# Minibinder mutations against a bacterial acyltransferase

The binder covers a mostly helical surface of a bacterial acyltransferase, where aromatic and aliphatic side chains lie among several arginines. It is a 68-residue minibinder with three helices. All structures and outcomes here are computed: predictions, with no assay behind them, decide how each mutant is judged.

Target sequence: MMARLISSRLWFAQLILRLLPETRCFRFKRSLLCFAGAEVAADTRICSSASVLGSGSLEIGSDTWIGHQVLIVASASVSIGSYVDIGPRVFIGTGSHEIDSEDLRSAGKGVSSPIVIEDGAWIGAGAMIMPGVTIGTKAVVGAGALVRGDVTPRSIVVGVPAREVGTIDDKKDIL

Starting binder: DDIEEELKKLMDEMFELVMKMLRKGLGKELEEILEDAFKKYDDDDDEDIIEVFMKAVKRLQEVVEKNQ

This is the structural model for those sequences.
């Protein structure tokens, strides 16, 4: 059974995290998240303004950048690989609701699905990664993109909703 | 590594003290201690962060003991 985030420790970790300089003390920041039950590998840098929520699991590989004000909602598992660059204000959320046409609230039964961001991916600023999405190796997600489906390795996706516009082997200034 | 083990031990100690202070209604004093301990830290030196952490733990312990 994979280790899960422990909510009281996560709150404590983030209390301390907010007191640290935004782009320094990365080794200590990694240790804080590990104390809360995350698995964060070496050389990964997490900005102080990033937030982690949820009681699922969080794994982050080595030498990954988690940018300013990134929000990770790990109600189910979130797995982020190595050498991943996650831009500012990216949303990574595993939770949603079924649409309920019968009861008082449109947001019905809670559901969650894991998110996987594979090695070398680049997630542009302000992108939204929705539940159940796998972003393939070295894929590029354009700034502000709404990603509701899997992104094949090495592809470049942009827009709302995200659509493939090319591959990194064919690269242009698309972002 | 030895630094990571030391940090884990310090985090355990600080976590327990923080929770104890909150249960005793010492949230304001807790906030002051943590802000004071970390307010001037902007160094990327891991050894300095351990010293800051140890000082904070010591101060928290003193407050908890005074309010038993």
């Amino acid at each position: 059974m994979m280790a899960r985030l422990i909510s009281s420790r996560l709150w404590f970790a983030q209390l301390i995290l907010r007191l640290l300089p935004e782009t320094r003390c990365f080794r200590f920041k990694r240790s804080l998240l590990c104390f809360a039950g995350a698995e964060v590998a070496a050389d990964t840098r997490i900005c102080s303004s990033a937030s982690v929520l949820g009681s699922g699991s969080l794994e982050i590989g080595s030498d990954t950048w988690i940018g300013h004000q990134v929000l990770i909602v790990a109600s189910a598992s979130v797995s982020i690989g190595s050498y991943v660059d996650i831009g500012p204000r990216v949303f990574i959320g595993t939770g949603s609701h079924e649409i309920d046409s019968e009861d008082l609230r449109s947001a019905g039964k809670g559901v969650s699905s894991p998110i996987v961001i594979e090695d070398g991916a680049w997630i542009g600023a302000g992108a939204m990664i929705m539940p159940g999405v796998t972003i393939g190796t070295k894929a590029v997600v354009g700034a502000g993109a709404l990603v509701r489906g899997d992104v094949t390795p090495r592809s470049i996706v942009v827009g709302v909703p995200a659509r493939e516009v090319g591959t990194i082997d064919d690269k242009k200034d698309i972002l | 590594d030895d630094i990571e083990e030391e940090l884990k031990k310090l985090m355990d100690e600080m976590f327990e003290l923080v929770m104890k202070m909150l249960r005793k209604g010492l949230g304001k004093e807790l906030e002051e201690i943590l802000e004071d301990a970390f307010k001037k830290y902007d160094d990327d030196d891991d050894e300095d962060i351990i010293e800051v952490f140890m000082k904070a733990v010591k101060r928290l312990q003193e407050v908890v003991e005074k309010n038993q």

Each mutant is built on and compared with the incumbent, the best design so far. Mutated residues belong to the binder, and the residues they touch belong to the target.

## 1. Met19 and Phe53

This mutant has phenylalanine in place of Met19 (helix 1) and methionine in place of Phe53 (helix 3). The old residues rest on the target's Trp11 and Phe28, respectively.

The pair makes the design a better predicted binder, and it becomes the incumbent. Both positions keep their partners, while the binder's Phe38 also reaches Phe28 and its Glu4 switches salt bridges from Arg30 to Arg27. Flexible methionine may fit more easily around Phe28, but neither mutation is isolated.

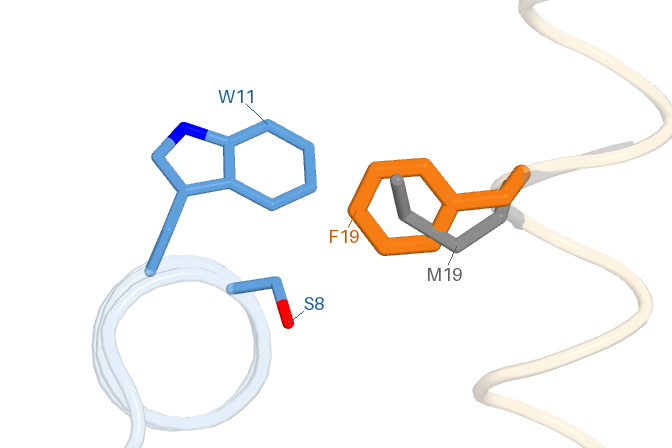
Phenylalanine in place of Met19 near target Ser8 and Trp11, with the old side chain gray, the new one orange and target residues blue. Only one of the repeated predictions is pictured each time, with dashes for its possible hydrogen bonds; a bond that most other predictions lack is treated as absent in the text.

## 2. Leu7, Phe38 and Met53

Glutamine goes in place of Leu7 (helix 1), isoleucine in place of Phe38 (helix 2) and leucine in place of Met53. All three old residues touch the target's Phe28, and Phe38 also covers Ile16, Leu19 and Leu20.

What these mutations do is sharply reduce predicted binding, so the incumbent stays. Gln7 leaves Phe28 and hydrogen-bonds to Ser31, Ile38 keeps only Leu19 and Leu20, and Leu53 remains on Phe28. Thinner hydrophobic cover is a likely cause, and the binder's Glu4 also loses its salt bridge.

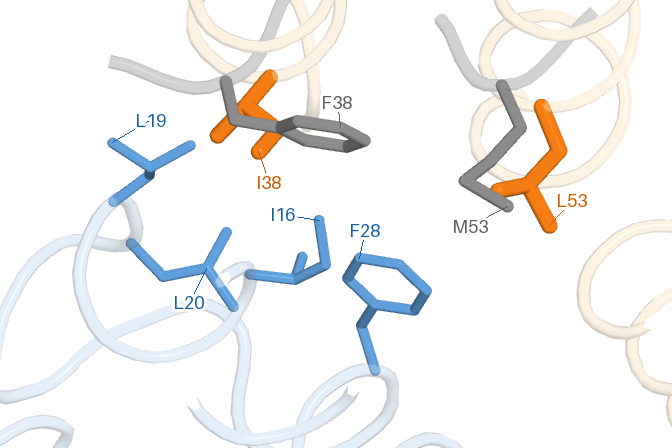
Isoleucine in place of Phe38 and leucine in place of Met53, with target Ile16, Leu19, Leu20 and Phe28.

## 3. Leu7, Met11 and Phe15

Helix 1 receives phenylalanine in place of Leu7, isoleucine in place of Met11 and tyrosine in place of Phe15. Leu7 touches the target's Phe28, Met11 lies against Ser31, Leu32 and Phe35, and Phe15 meets Ser8, Arg9, Phe12 and Phe35.

Predicted affinity increases, and all three mutations are carried forward. Each keeps its partners and adds something: Phe7 reaches Arg27 and Ser31, Ile11 reaches Phe28, and the Tyr15 hydroxyl allows a hydrogen bond to Ser8. Fuller packing and this bond plausibly explain the gain, though their shares are unknown.

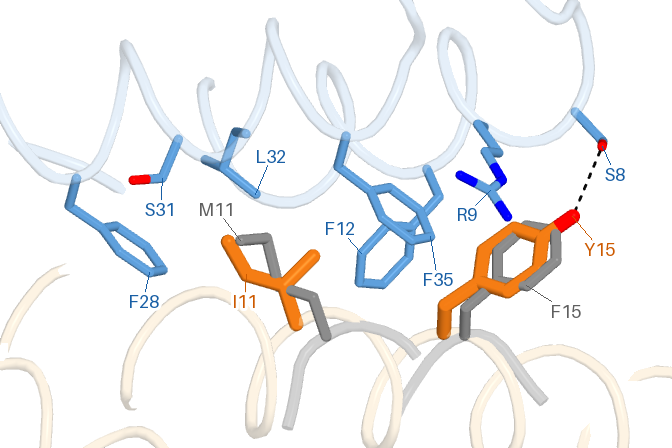
Tyrosine in place of Phe15 and isoleucine in place of Met11, with target Ser8, Arg9, Phe12, Phe28, Ser31, Leu32 and Phe35.

## 4. Asp1 and Asp43

Serine stands in place of both Asp1, which forms a salt bridge with the target's Arg27 from the N-terminus, and Asp43, a loop residue that only grazes Arg24 and Cys25.

The short version is likely better binding, and this mutant becomes the incumbent. Ser1 hydrogen-bonds to Arg27, and Ser43 remains marginal. The contacts do not explain the gain, although removing charge from two acidic stretches might ease repulsion within the binder.

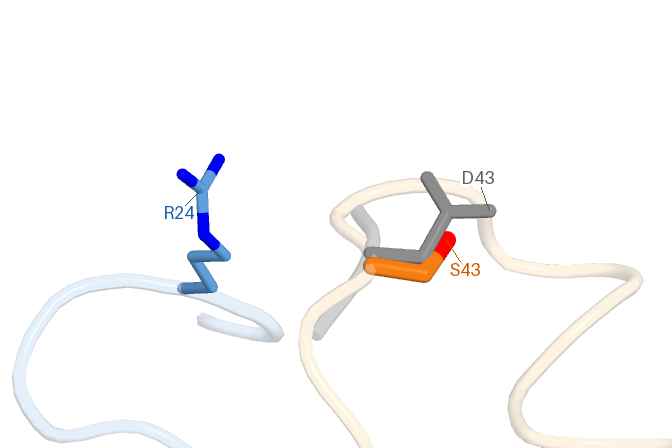
Serine in place of Asp43, with target Arg24.

## 5. Asp12 and Ile49

The mutations are serine in place of Asp12 (helix 1) and methionine in place of Ile49 (helix 3). Asp12 brushes the target's Phe35, and Ile49 rests on Phe28.

With both present, modelled binding appears unaffected, and neither is kept. Ser12 stays peripheral and Met49 still meets Phe28, suggesting that either hydrophobic side chain can do the job at position 49.

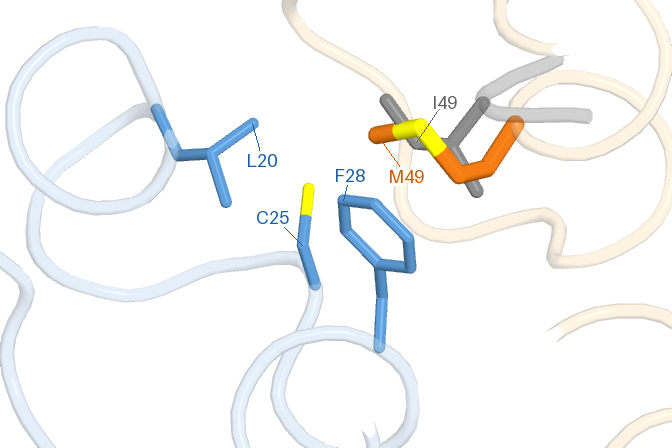
Methionine in place of Ile49, with target Leu20, Cys25 and Phe28.

## 6. Phe19 and Asp42

Here methionine is in place of Phe19, which touches the target's Trp11, and asparagine is in place of Asp42, a loop residue that lies against Arg24 in a salt bridge.

The affinity prediction comes out flat, leaving the incumbent unchanged. Met19 keeps Trp11, and Asn42 makes a backbone hydrogen bond to Arg24. The lost salt bridge seems dispensable, perhaps because the new bond compensates.

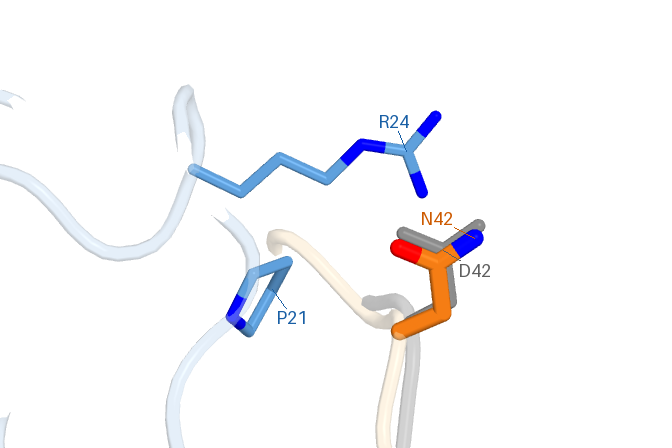
Asparagine in place of Asp42, with target Pro21 and Arg24.

## 7. Glu4 and Tyr41

This mutant carries aspartate in place of Glu4 (helix 1) and phenylalanine in place of Tyr41 (loop). Glu4 pairs with the target's Arg27 and Arg30, while Tyr41 lies on Pro21 and Cys25.

Relative to the incumbent, the result is an equivalent predicted binder, and it is set aside. The shorter Asp4 reaches only Arg27, and Phe41 keeps both partners. The second salt bridge and the tyrosine hydroxyl probably add little.

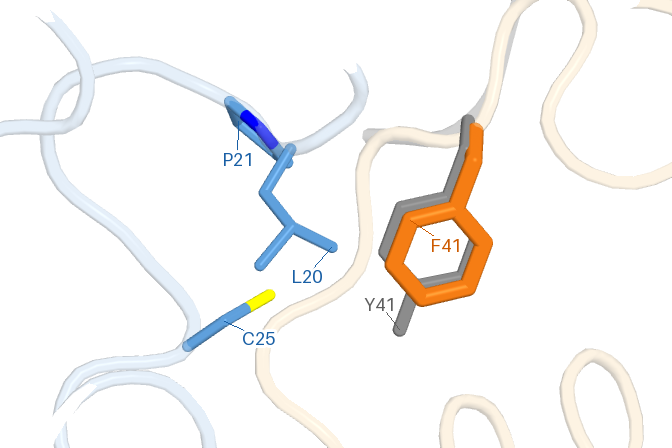
Phenylalanine in place of Tyr41, with target Leu20, Pro21 and Cys25.

## 8. Leu22 and Ile49

Isoleucine goes in place of Leu22, which meets the target's Trp11 from helix 1, and methionine in place of Ile49, which touches Phe28.

These mutations basically leave predicted binding as it was, and the incumbent holds. Both new residues retain the old partners, so these contacts seem to tolerate modest changes in hydrophobic shape.

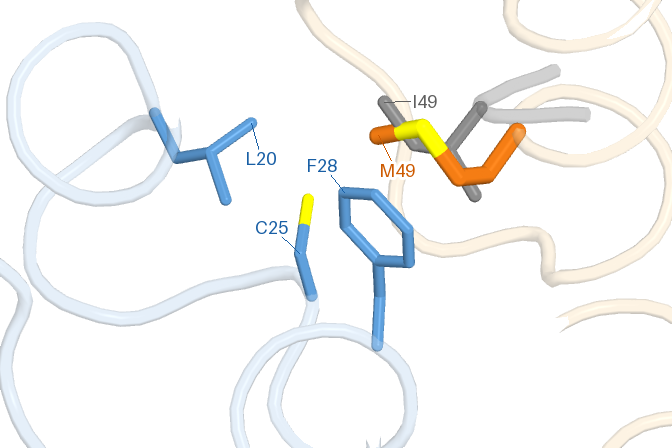
Methionine in place of Ile49, beside target Leu20, Cys25 and Phe28.

## 9. Ile11 and Leu34

Tyrosine is in place of Ile11, which sits among the target's Phe28, Ser31, Leu32 and Phe35. Phenylalanine is in place of Leu34 (helix 2), which touches Leu15 and Leu19.

Computed affinity decreases steeply, and both mutations are dropped. Yet Tyr11 adds Phe12 and hydrogen-bonds to Ser31 and the backbone of Phe28 and Leu32, while Phe34 adds Ile16. The added contacts do not account for the loss. One or both rings may be too bulky, or burying the hydroxyl may be costly.

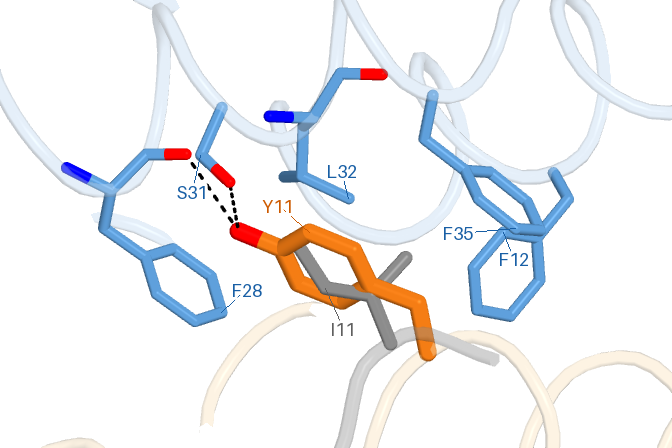
Tyrosine in place of Ile11, with target Phe12, Phe28, Ser31, Leu32 and Phe35.

## 10. Ile11, Asp42 and Ser43

The mutations are glutamate in place of Ile11, asparagine in place of Asp42 and lysine in place of Ser43. Ile11 occupies the target's pocket between Phe28 and Phe35, Asp42 pairs with Arg24, and Ser43 skims Arg24 and Cys25.

In short, binding is likely much worse, and the incumbent remains. The mutant cannot be placed reliably on the target, so its contacts are unknown. Asn42 is tolerated in mutant 6, which points toward the charge of Glu11 in a hydrophobic pocket, or possibly Lys43 near the positive Arg24.

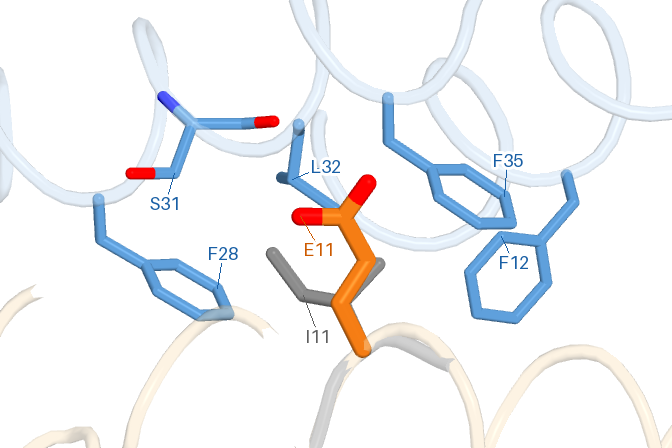
Glutamate in place of Ile11, overlaid on the earlier design's pose, with target Phe12, Phe28, Ser31, Leu32 and Phe35.

## 11. Glu4, Ile11 and Val18

Helix 1 takes aspartate in place of Glu4, leucine in place of Ile11 and phenylalanine in place of Val18. Glu4 pairs with the target's Arg27 and Arg30, Ile11 fills the pocket beside Phe28, and Val18 touches Trp11 and Phe12.

Predicted binding appears diminished, and the mutant is discarded. Asp4 keeps both salt bridges, Leu11 adds Phe12, and Phe18 adds Leu15. Meanwhile the binder's Leu34 loses Leu15 and its Met14 loses Ile16. Since Asp4 is tolerated in mutant 7, crowding by Phe18 or a poorer fit of Leu11 is the likelier cause.

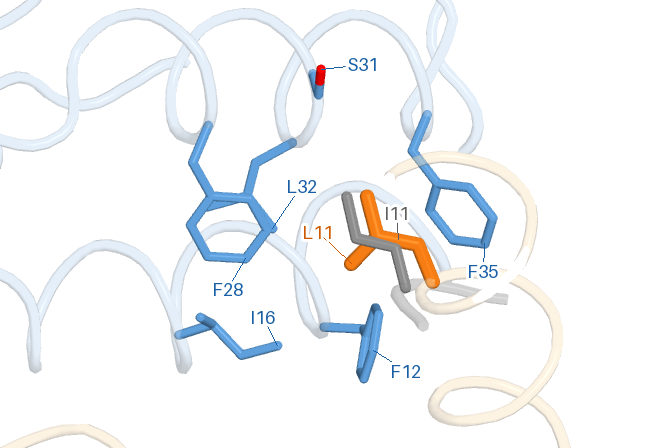
Leucine in place of Ile11, with target Phe12, Ile16, Phe28, Ser31, Leu32 and Phe35.

## 12. Asp2 and Phe19

Glutamate is in place of Asp2, which has no lasting target contact in helix 1, and glutamine is in place of Phe19, which rests on the target's Trp11.

The predicted affinity is level with that of the incumbent, which stays. Neither new residue holds a steady contact. Position 19 therefore seems to matter little, perhaps because the binder's Val18 and Leu22 still cover Trp11.

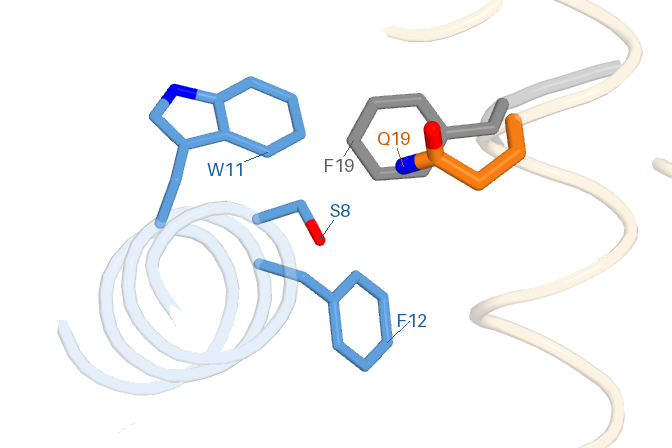
Glutamine in place of Phe19, with target Ser8, Trp11 and Phe12.

## 13. Phe7 and Phe38

This mutant has asparagine in place of Phe7, which spans the target's Arg27, Phe28 and Ser31, and methionine in place of Phe38, which covers Leu19 and Leu20.

It is a poorer predicted binder than the incumbent and is not kept. Asn7 offers only a hydrogen bond to Ser31, while Met38 retains both leucines. As in mutant 2, a polar residue at position 7 gives up Phe28, which may explain the loss, though both mutants also remove the ring at position 38.

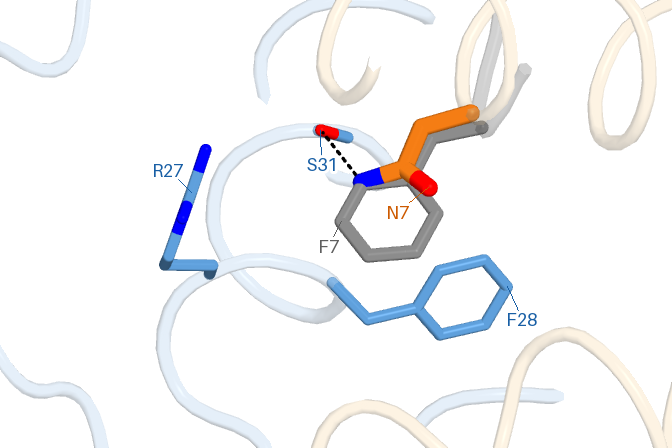
Asparagine in place of Phe7, with target Arg27, Phe28 and Ser31.

## 14. Glu4, Leu22 and Glu35

The mutations are aspartate in place of Glu4, isoleucine in place of Leu22 and lysine in place of Glu35 (helix 2). Glu4 pairs with the target's Arg27 and Arg30, Leu22 touches Trp11, and Glu35 has no consistent partner.

Together they leave modelled binding much as it was, so none is adopted. Asp4 keeps only Arg27, Ile22 stays on Trp11, and Lys35 finds no partner either, which is probably why its reversed charge is tolerated.

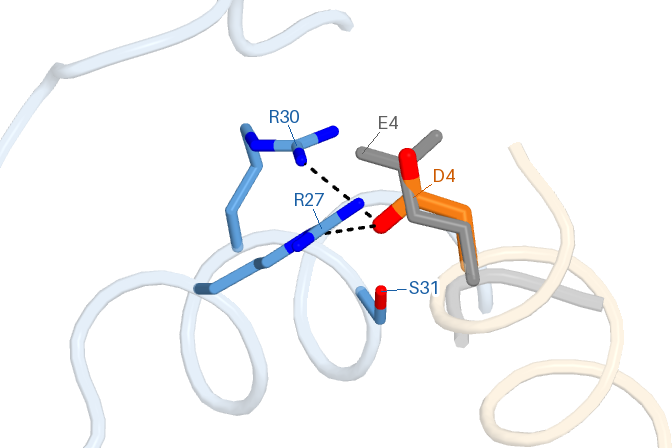
Aspartate in place of Glu4, with target Arg27, Arg30 and Ser31.

## 15. Phe7 and Phe19

Tyrosine goes in place of Phe7, which lies on the target's Arg27, Phe28 and Ser31, and methionine in place of Phe19, which touches Trp11.

Predicted affinity is maintained, and the incumbent stands. Tyr7 keeps all three partners, while Met19 only grazes Ser8 and Trp11. The preserved ring at position 7 plausibly sustains the packing.

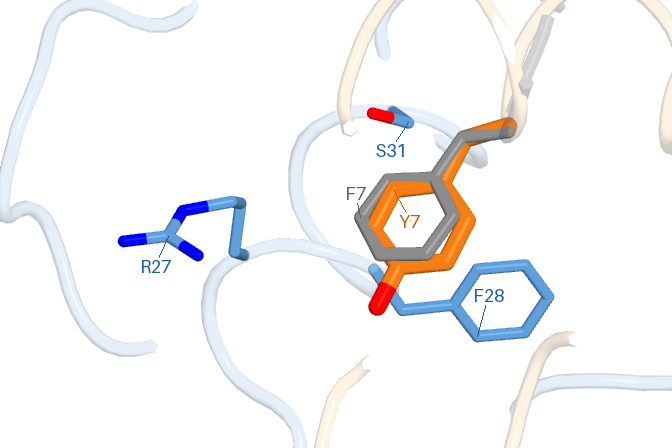
Tyrosine in place of Phe7, with target Arg27, Phe28 and Ser31.

## The best design

Mutant 4 is the best overall, with a confidently modelled interface and far better predicted binding than the start. It carries Ser1, Phe7, Ile11, Tyr15, Phe19, Ser43 and Met53.

Final binder: SDIEEEFKKLIDEMYELVFKMLRKGLGKELEEILEDAFKKYDSDDDEDIIEVMMKAVKRLQEVVEKNQ

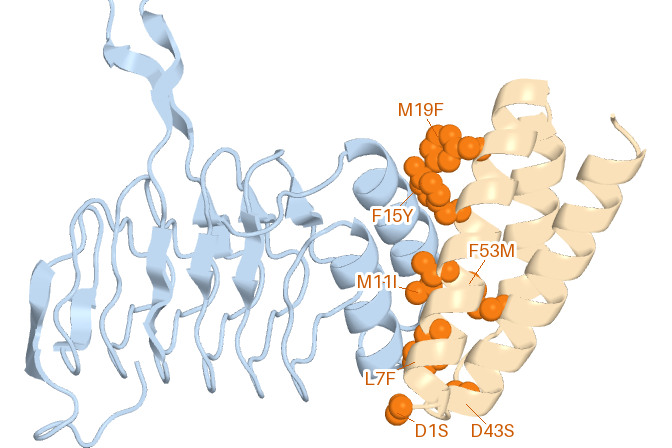
The whole final complex, with the target pale blue, the binder pale orange and side chains that differ from the start as orange spheres.

## What the target wants

The predictions favor hydrophobic cover around the target's Phe28, supplied by binder positions 7, 11, 49 and 53. They favor phenylalanine or tyrosine at 7, isoleucine in the pocket at 11, isoleucine or methionine at 49, and methionine at 53. The binder's Tyr15 combines packing with a hydrogen bond to the target's Ser8, while its Val18, Leu34 and Phe38 cover the neighboring hydrophobic patch.

At the edges, acidic binder residues pair with the target's Arg24, Arg27 and Arg30, but single salt bridges appear expendable. Binder positions 4, 19, 22, 41 and 42 all accept substitution.

The predictions disfavor designs with a polar amide at 7 and no ring at 38, with glutamate, tyrosine or leucine at 11, or with phenylalanine at 18 or 34. These mutations all occur in combinations, so individual blame is uncertain, but extra contacts alone are no sign of better predicted binding.